# Side-chain substitutions in a minibinder against a bacterial SET domain-containing protein

The target was a bacterial SET domain-containing protein, of which the sequence used may represent a single domain. Its binding site was built mainly from helices and loops and combined aromatic, polar and charged residues.

Target sequence: MPRQYLRYTWVSPKLKSGKSVIHGDGVFADQKIAEGEKVMEFGGELVSREHAFSGNYRSRSIWMVEKDLFSALPKADTQISLDENLNHSCDANTWLEDEVTLTARREIEPGEEITLDQGTWNFEDSAYTDNKEQCSCGAVTCRHILTENDWKILDVQERYRGHFHPMLQKAIDAS

Starting sequence of the 73-residue minibinder: MRLFFYPYLKRLPKFSHEQMKDFAREVRREYGLSSPSAQAKMDAAIDAMTPDPEVAERFKAILREVVEEARAQ

The two are predicted to dock like this:
Amino acid sequence: MPRQYLRYTWVSPKLKSGKSVIHGDGVFADQKIAEGEKVMEFGGELVSREHAFSGNYRSRSIWMVEKDLFSALPKADTQISLDENLNHSCDANTWLEDEVTLTARREIEPGEEITLDQGTWNFEDSAYTDNKEQCSCGAVTCRHILTENDWKILDVQERYRGHFHPMLQKAIDAS
Amino acid sequence: MRLFFYPYLKRLPKFSHEQMKDFAREVRREYGLSSPSAQAKMDAAIDAMTPDPEVAERFKAILREVVEEARAQ
């Protein structure tokens, strides 16, 4: 059976929105989350790359599922999707279990911000290329400048081994 | 999630005026663009990444318009 994908992101009832010290709005644990516990499963309309970046889809909802297949919410769809507020950390407390599933990398206490390291999903084909972003996540291991090549950094590979986007994990494993 | 800036810039020639304006509002919200130096850095990024110079100049003009719009509010 082919994988079935959600129309809207599923978010654990243990999560809430709030103001981030990292960037803008963020996602926070409202209850303790166990290591390995599923926290999000990304969802949207399945569209080609051409359509995802046509200007007709909510920019923060765009997520690569596989080559030339993206999950995205149309701009006309006003349903709240909390994953759009998910922020980056260079020492993230979540990681990917598959192309759309986010699990806790460790136990997460109430009040902690939920984060995902963009080095585990941001690469040449995913969406975000040739952009150098300053990072102020506050982690001891902060990379300070974020790029689409972060997945190539050995420390990043070790930190999240087996929990990169599947297309990236295949590339890492083949090298 | 963060704004996917580069893929949108690459597709600007296909955007309507309204789509460009919507995207410009997202860019201003994400990057602020309140200072001349921030605007200059953004202009340089647009010039470097937008494939058609005429489209780049149009988008920069729209972005300035959007920045002024936000200041009036």

All structures and effects described here were computed, and none was measured experimentally. Each mutant was made from, and compared with, the running best, which was initially the starting design.

## R2P+F15Y

Following R2P+F15Y, the complex was predicted to be less stable. Binder Arg2 had formed a salt bridge with target Glu133, and binder Phe15 had rested against target Ser54 and Gly55. The mutant could not be placed reliably on the target, so neither loop substitution could be interpreted structurally. The starting design was retained.

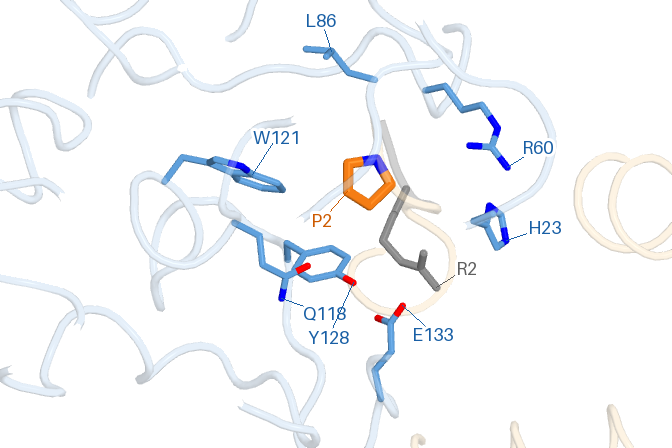
R2P near target Arg60, Trp121 and Glu133, with the old side chain in gray, the new one in orange and target residues in blue. These views use one predicted model apiece and draw its polar contacts as dashes; the discussion ignores those that don't recur across predictions.

## F4L+F5L

Judged against the running best, the modelled hold of F4L+F5L on the target was far firmer. Binder Phe4, in the N-terminal loop, had contacted target Phe53, Ile62, Trp121, Ala127 and Tyr128, whereas Leu4 lay against target Phe53, Trp121 and Asp125. In helix 1, replacing binder Phe5 exchanged packing on target Tyr128 for a backbone hydrogen bond to Asp125.

The binder shifted, its Tyr6 gaining a backbone hydrogen bond to target Asp125 and its Arg11 packing against target Glu50. Smaller hydrophobic side chains may have allowed a better seating, although their separate contributions were not resolved. This mutant became the running best.

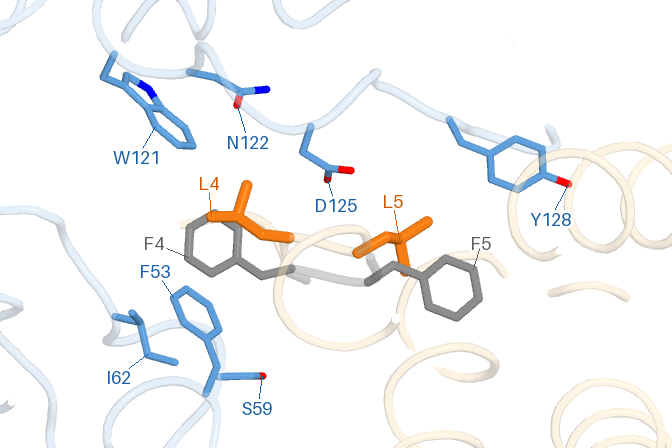
F4L+F5L with target Phe53, Trp121, Asp125 and Tyr128.

## Y6W+A45K

The computed effect of Y6W+A45K was unfavorable for binding. Binder Tyr6 had engaged target Asp125 through packing and a backbone hydrogen bond, while Trp6 lay against target Thr129 and Asp130. In helix 3, binder Ala45 had grazed target Tyr128, and Lys45 only brushed target Lys132 and Glu133.

The pose changed, adding contacts that included a salt bridge from binder Arg2 to target Glu133. However, binder Leu4 and Leu5 released target Asp125, and binder Glu26 lost its salt bridge to target Lys75. These losses may have outweighed the gains, and the mutant was set aside.

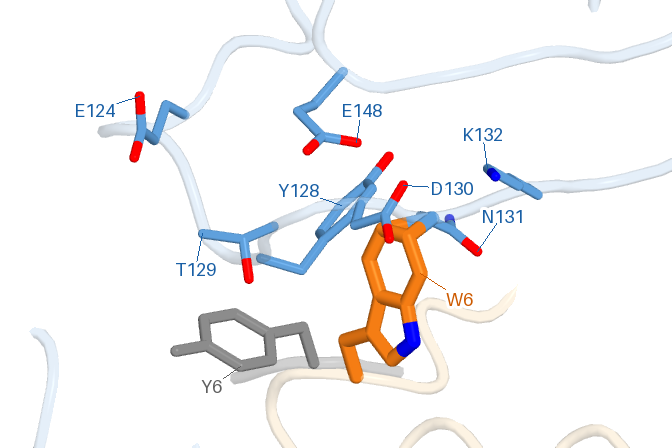
Y6W with target Tyr128, Thr129 and Asp130.

## P7W+F15N

Predicted binding worsened greatly with P7W+F15N. Binder Pro7, in helix 1, had sat against target Phe53, and binder Phe15 against target Ser54 and Gly55. No dependable arrangement emerged for the mutant, which was dropped. Crowding by tryptophan and loss of nonpolar surface with asparagine were both plausible but unconfirmed.

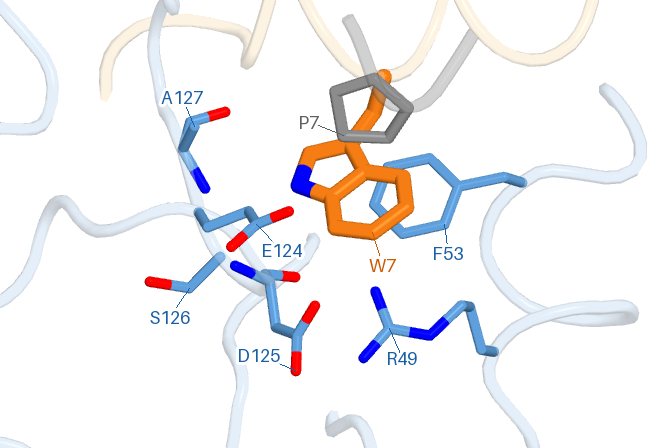
P7W with target Arg49, Phe53 and Asp125.

## Y8R+L33I

Comparing Y8R+L33I with the running best gave a large predicted advantage to the running best. Binder Tyr8, in helix 1, had contacted target Phe53 and Ser59, whereas the binder's loop residue Leu33 had scarcely reached target Tyr128. The mutant's position on the target was uncertain. Replacing a packed ring with a flexible, charged side chain seemed the likelier cause, though it was not tested alone.

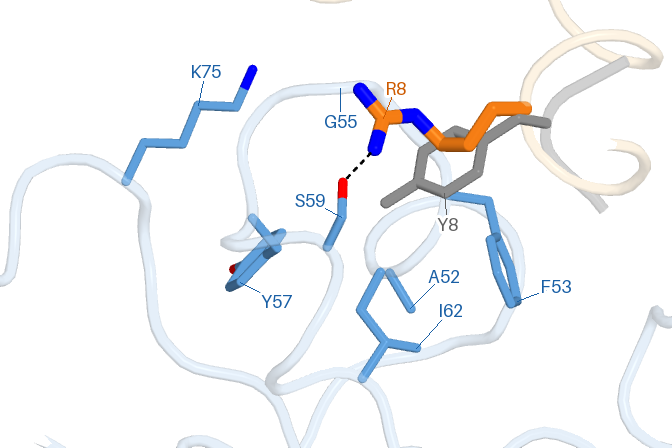
Y8R with target Phe53, Ser59 and Ile62.

## K10E+E26Q

When K10E+E26Q was introduced, predicted binding went down sharply. Binder Lys10 had made no persistent contact, and Glu10 only skimmed target Arg49. In helix 2, binder Gln26 preserved the hydrogen bond that Glu26 had made to target Ser59 but, being neutral, lost the salt bridge to target Lys75.

Binder Leu4 also lost contact with target Trp121. New salt bridges, from binder Lys14 to target Glu50 and binder Asp22 to target Lys75, apparently did not compensate. The result suggested a role for the charge at position 26, without excluding an effect of K10E. Neither substitution was kept.

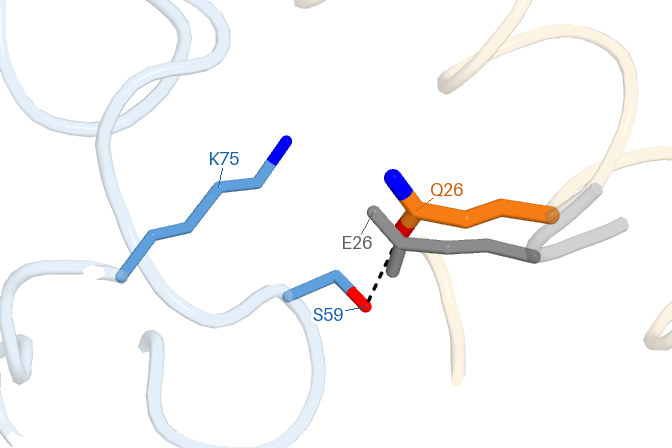
E26Q with target Ser59 and Lys75.

## Y6G+R11Y

After Y6G+R11Y, the modelled complex was more stable. Binder Arg11, in helix 1, had packed against target Glu50 and Phe53 and formed a salt bridge with Glu50. Tyr11 kept this packing and extended it to target Arg49, while binder Lys14 took over the salt bridge. Binder Gly6 gave up the contacts of Tyr6 with target Asp125 and only grazed target Ser126.

Binder Leu5 lost its hydrogen bond to target Asp125, but binder Pro7 now met that aspartate and binder Leu3 met target Ser59. Broader aromatic packing with the charge pairing preserved offered one explanation, although the glycine may also have contributed. The mutant became the running best, retaining F4L+F5L.

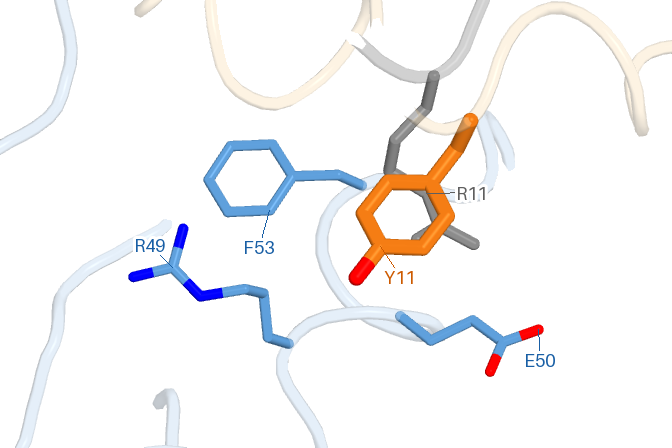
R11Y with target Arg49, Glu50 and Phe53.

## R2V+G6P

Relative to the running best, the predicted hold of R2V+G6P was neither appreciably firmer nor looser. Binder Val2 replaced the salt bridge to target Glu133 with packing against target Trp121. Binder Pro6 lay on target Ala127 and Tyr128, where glycine had merely brushed target Ser126.

Binder Lys14 added packing against target Glu50, while binder Met1 lost a backbone hydrogen bond with target Asp83. Gains in packing may have balanced the polar losses. The running best was unchanged.

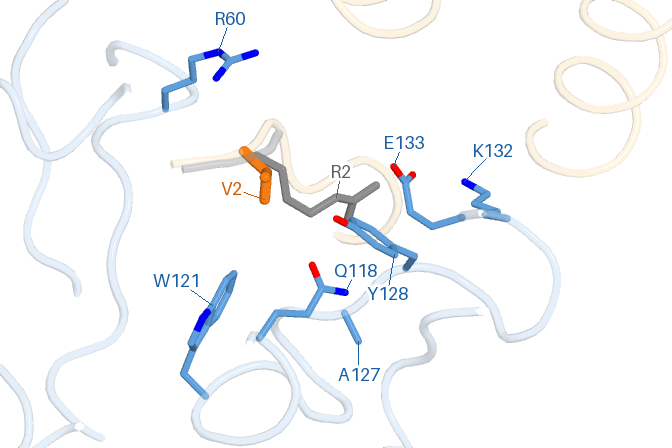
R2V with target Trp121, Tyr128 and Glu133.

## G6L+M49R

G6L+M49R was computed to be strongly unfavorable for binding. Binder Gly6 had lightly touched target Ser126, and binder Met49, in helix 3, had packed against it. Neither replacement made a lasting target contact, and the salt bridge between binder Glu26 and target Lys75 disappeared. Losing these interactions without replacement could account for the decline, and the mutant was not carried forward.

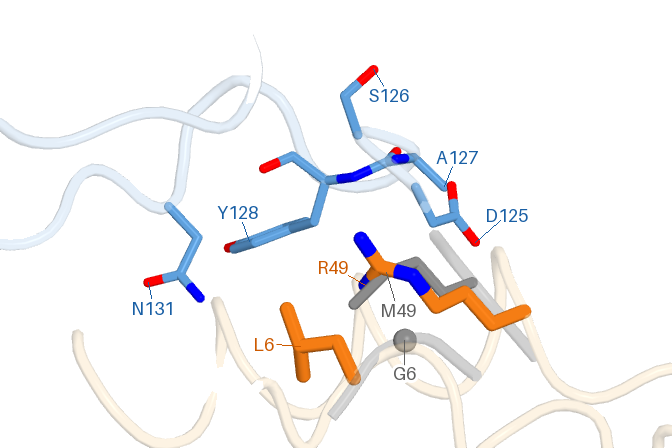
G6L+M49R with target Asp125, Ser126 and Tyr128.

## Y8N+E30D

Modelled binding deteriorated markedly with Y8N+E30D. Binder Tyr8 had spanned target Phe53, Ser59 and Ile62, whereas the shorter Asn8 reached only Phe53. In helix 2, binder Asp30 kept the salt bridge to target Arg60, but its backbone hydrogen bond moved from target Lys132 to His23.

Binder Arg29 also came close to the like-charged target Arg60. Reduced packing and repulsion may both have contributed, and the pair was discarded.

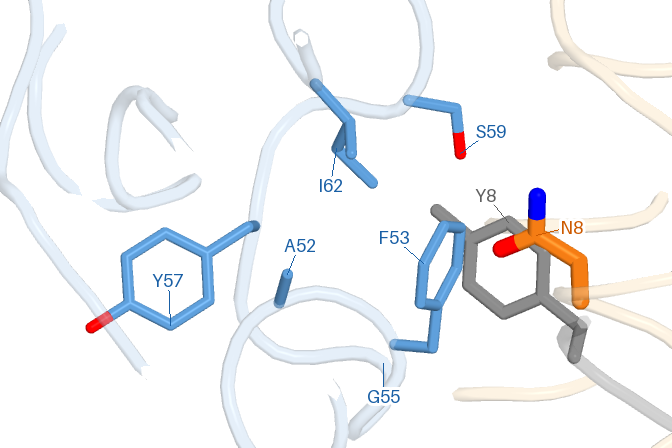
Y8N with target Phe53, Ser59 and Ile62.

## Y8W+Y31F

Between Y8W+Y31F and the running best, predicted binding heavily favored the running best. Binder Trp8 retained the tyrosine's contacts with target Phe53, Ser59 and Ile62 and added Gly55. Binder Tyr31, in helix 2, had packed against target Tyr128 and made a backbone hydrogen bond to Asn131, whereas Phe31 hardly reached target Glu133.

Binder Leu4 gained contact with target Asn122, but binder Gln19 lost its hydrogen bond to target Asn56. Since packing at position 8 survived, the penalty may have arisen from the helix 2 losses, which either substitution could have caused.

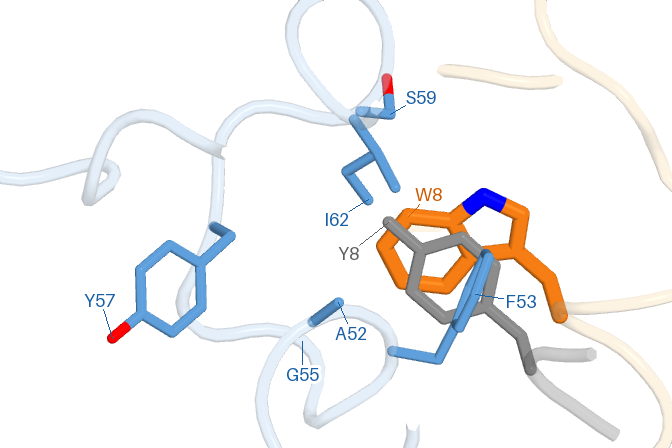
Y8W with target Phe53, Gly55, Ser59 and Ile62.

## F15M+M42D

With F15M+M42D in the binder, expected binding went down. Binder Met15 retained the phenylalanine's contact with target Ser54 but not with Gly55. In helix 3, binder Met42 had rested on target Tyr128, while Asp42 instead hydrogen-bonded to target Asn131. Binder Tyr8 also lost contact with target Ser59. The new polar interaction apparently did not repay the lost packing, and the running best stood.

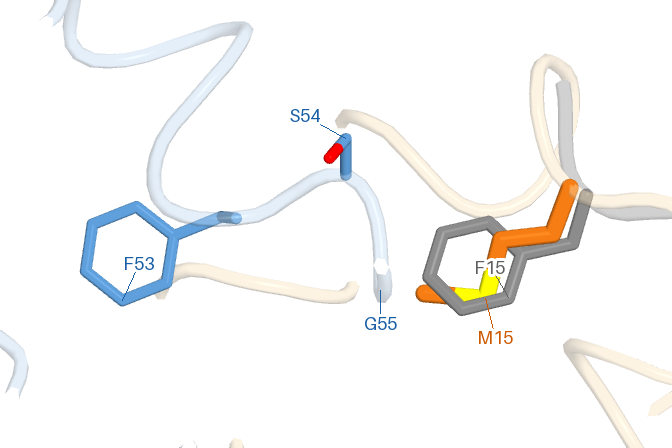
F15M with target Phe53, Ser54 and Gly55.

## F15K+M42I

Following F15K+M42I, the computed complex was much less stable. Binder Lys15 hydrogen-bonded to the backbone of target Phe53 instead of covering Ser54 and Gly55, and binder Gln19 lost its hydrogen bond to target Asn56. Binder Ile42, like methionine, contacted target Tyr128.

The contacts therefore pointed tentatively to position 15, where a flat ring may suit the backbone exposed by small target residues. The mutant was not retained.

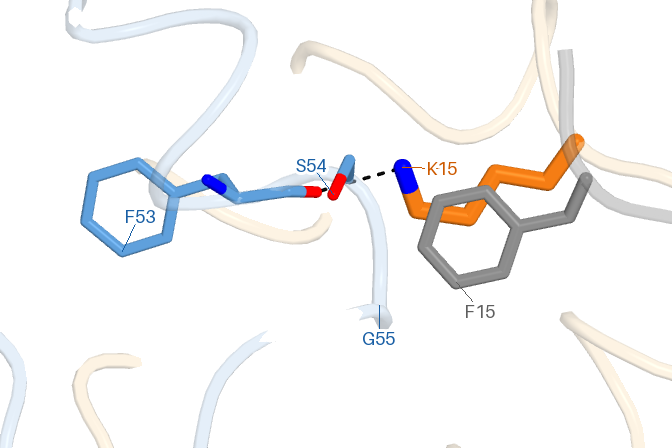
F15K with target Phe53, Ser54 and Gly55.

## L5A+Y8L

Against the running best, the modelled hold of L5A+Y8L was far looser. Neither leucine nor alanine at binder position 5 consistently touched the target. Binder Leu8 kept contact with target Phe53 but lost Ser59 and Ile62.

The binder moved, separating its Pro7, Glu26 and Tyr31 from target Asp125, Lys75 and Tyr128, respectively. Hydrophobicity alone thus seemed insufficient at position 8, although an indirect effect of L5A remained possible. The pair was set aside.

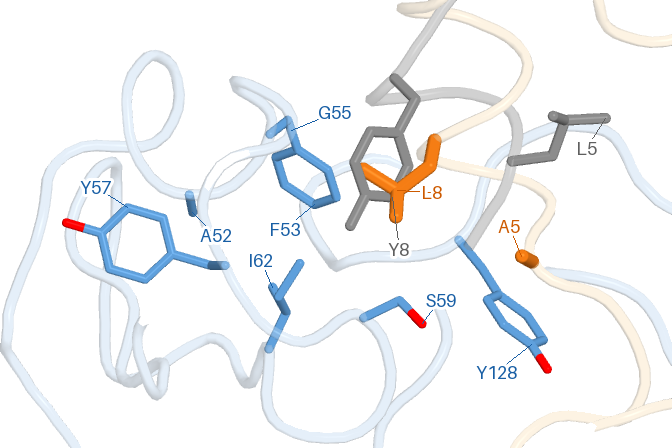
L5A+Y8L with target Phe53, Ser59, Ile62 and Tyr128.

## P7R+E26K

The predicted effect of P7R+E26K on binding was highly unfavorable. Binder Pro7 had contacted target Phe53 and Asp125, and binder Glu26 had engaged target Ser59 and Lys75. Charge reversal beside that lysine would be expected to cause repulsion, but no trustworthy bound structure was available to check this. The running best was kept.

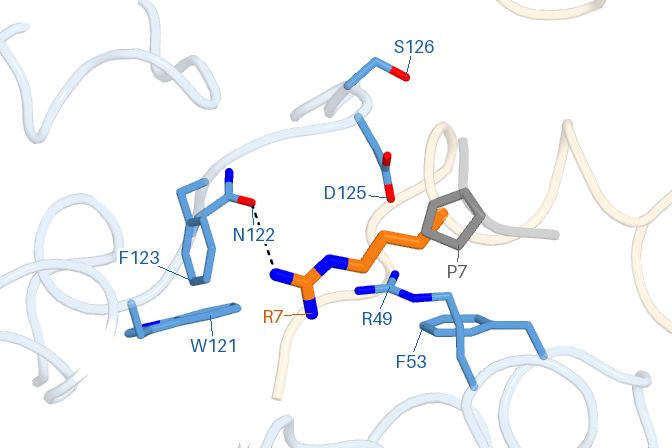
P7R with target Arg49, Phe53 and Asp125.

## Q19A+M42W

Computed binding worsened substantially with Q19A+M42W. Binder Gln19, in helix 2, had hydrogen-bonded to target Asn56 and the backbone of Ser54, whereas Ala19 made no sustained contact. Binder Trp42 lay against target Asn131 rather than Tyr128, and binder Tyr8 lost contact with target Ser59. Both the missing hydrogen bonds and the displaced packing may have mattered, and neither substitution was adopted.

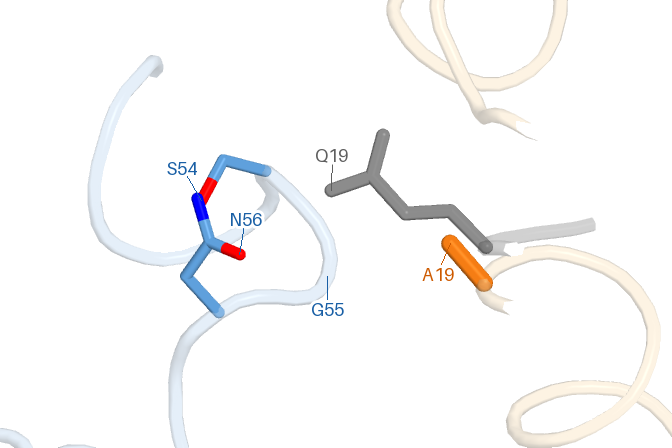
Q19A with target Ser54, Gly55 and Asn56.

## F4L+F5L+Y6G+R11Y and the preferences of the target

The best design overall carried F4L+F5L+Y6G+R11Y. It was predicted to bind far better than the starting design, and its interface was modelled with confidence.

Final sequence: MRLLLGPYLKYLPKFSHEQMKDFAREVRREYGLSSPSAQAKMDAAIDAMTPDPEVAERFKAILREVVEEARAQ

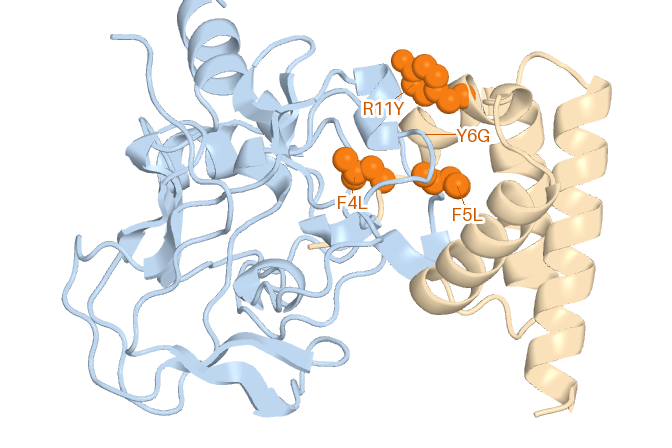
The whole final complex, with the target in pale blue, the binder in pale orange and the side chains changed by F4L+F5L+Y6G+R11Y as orange spheres.

Because substitutions were made in pairs, preferences at individual positions remained inferences. Near the binder's N-terminus, the predictions favored leucines over phenylalanines at positions 4 and 5, with Leu4 against target Trp121 and Asp125. Binder Met1, never varied, packed among target Phe42, Trp63, Leu86 and Trp121. Around target Phe53, the favored binder residues were Pro7, Tyr8 and Tyr11, the last introduced with Gly6. Valine at position 2 and proline at position 6 were tolerated together.

Further along the binder, the predictions favored a nonpolar ring at position 15 over target Ser54 and Gly55, a hydrogen-bonding glutamine at 19 beside target Asn56, and glutamates at 26 and 30 opposite target Lys75 and Arg60. Binder Lys14 paired with target Glu50, binder Tyr31 and Met42 covered target Tyr128, and binder Met49 met target Ser126.

Every mutant that replaced binder Pro7, Tyr8, Phe15, Glu26 or Met42 was predicted to bind less well. The predictions therefore argued against shortening the side chain at position 8, removing or reversing the charge at 26, or placing charged residues at packing positions 7, 8, 15, 42 and 49.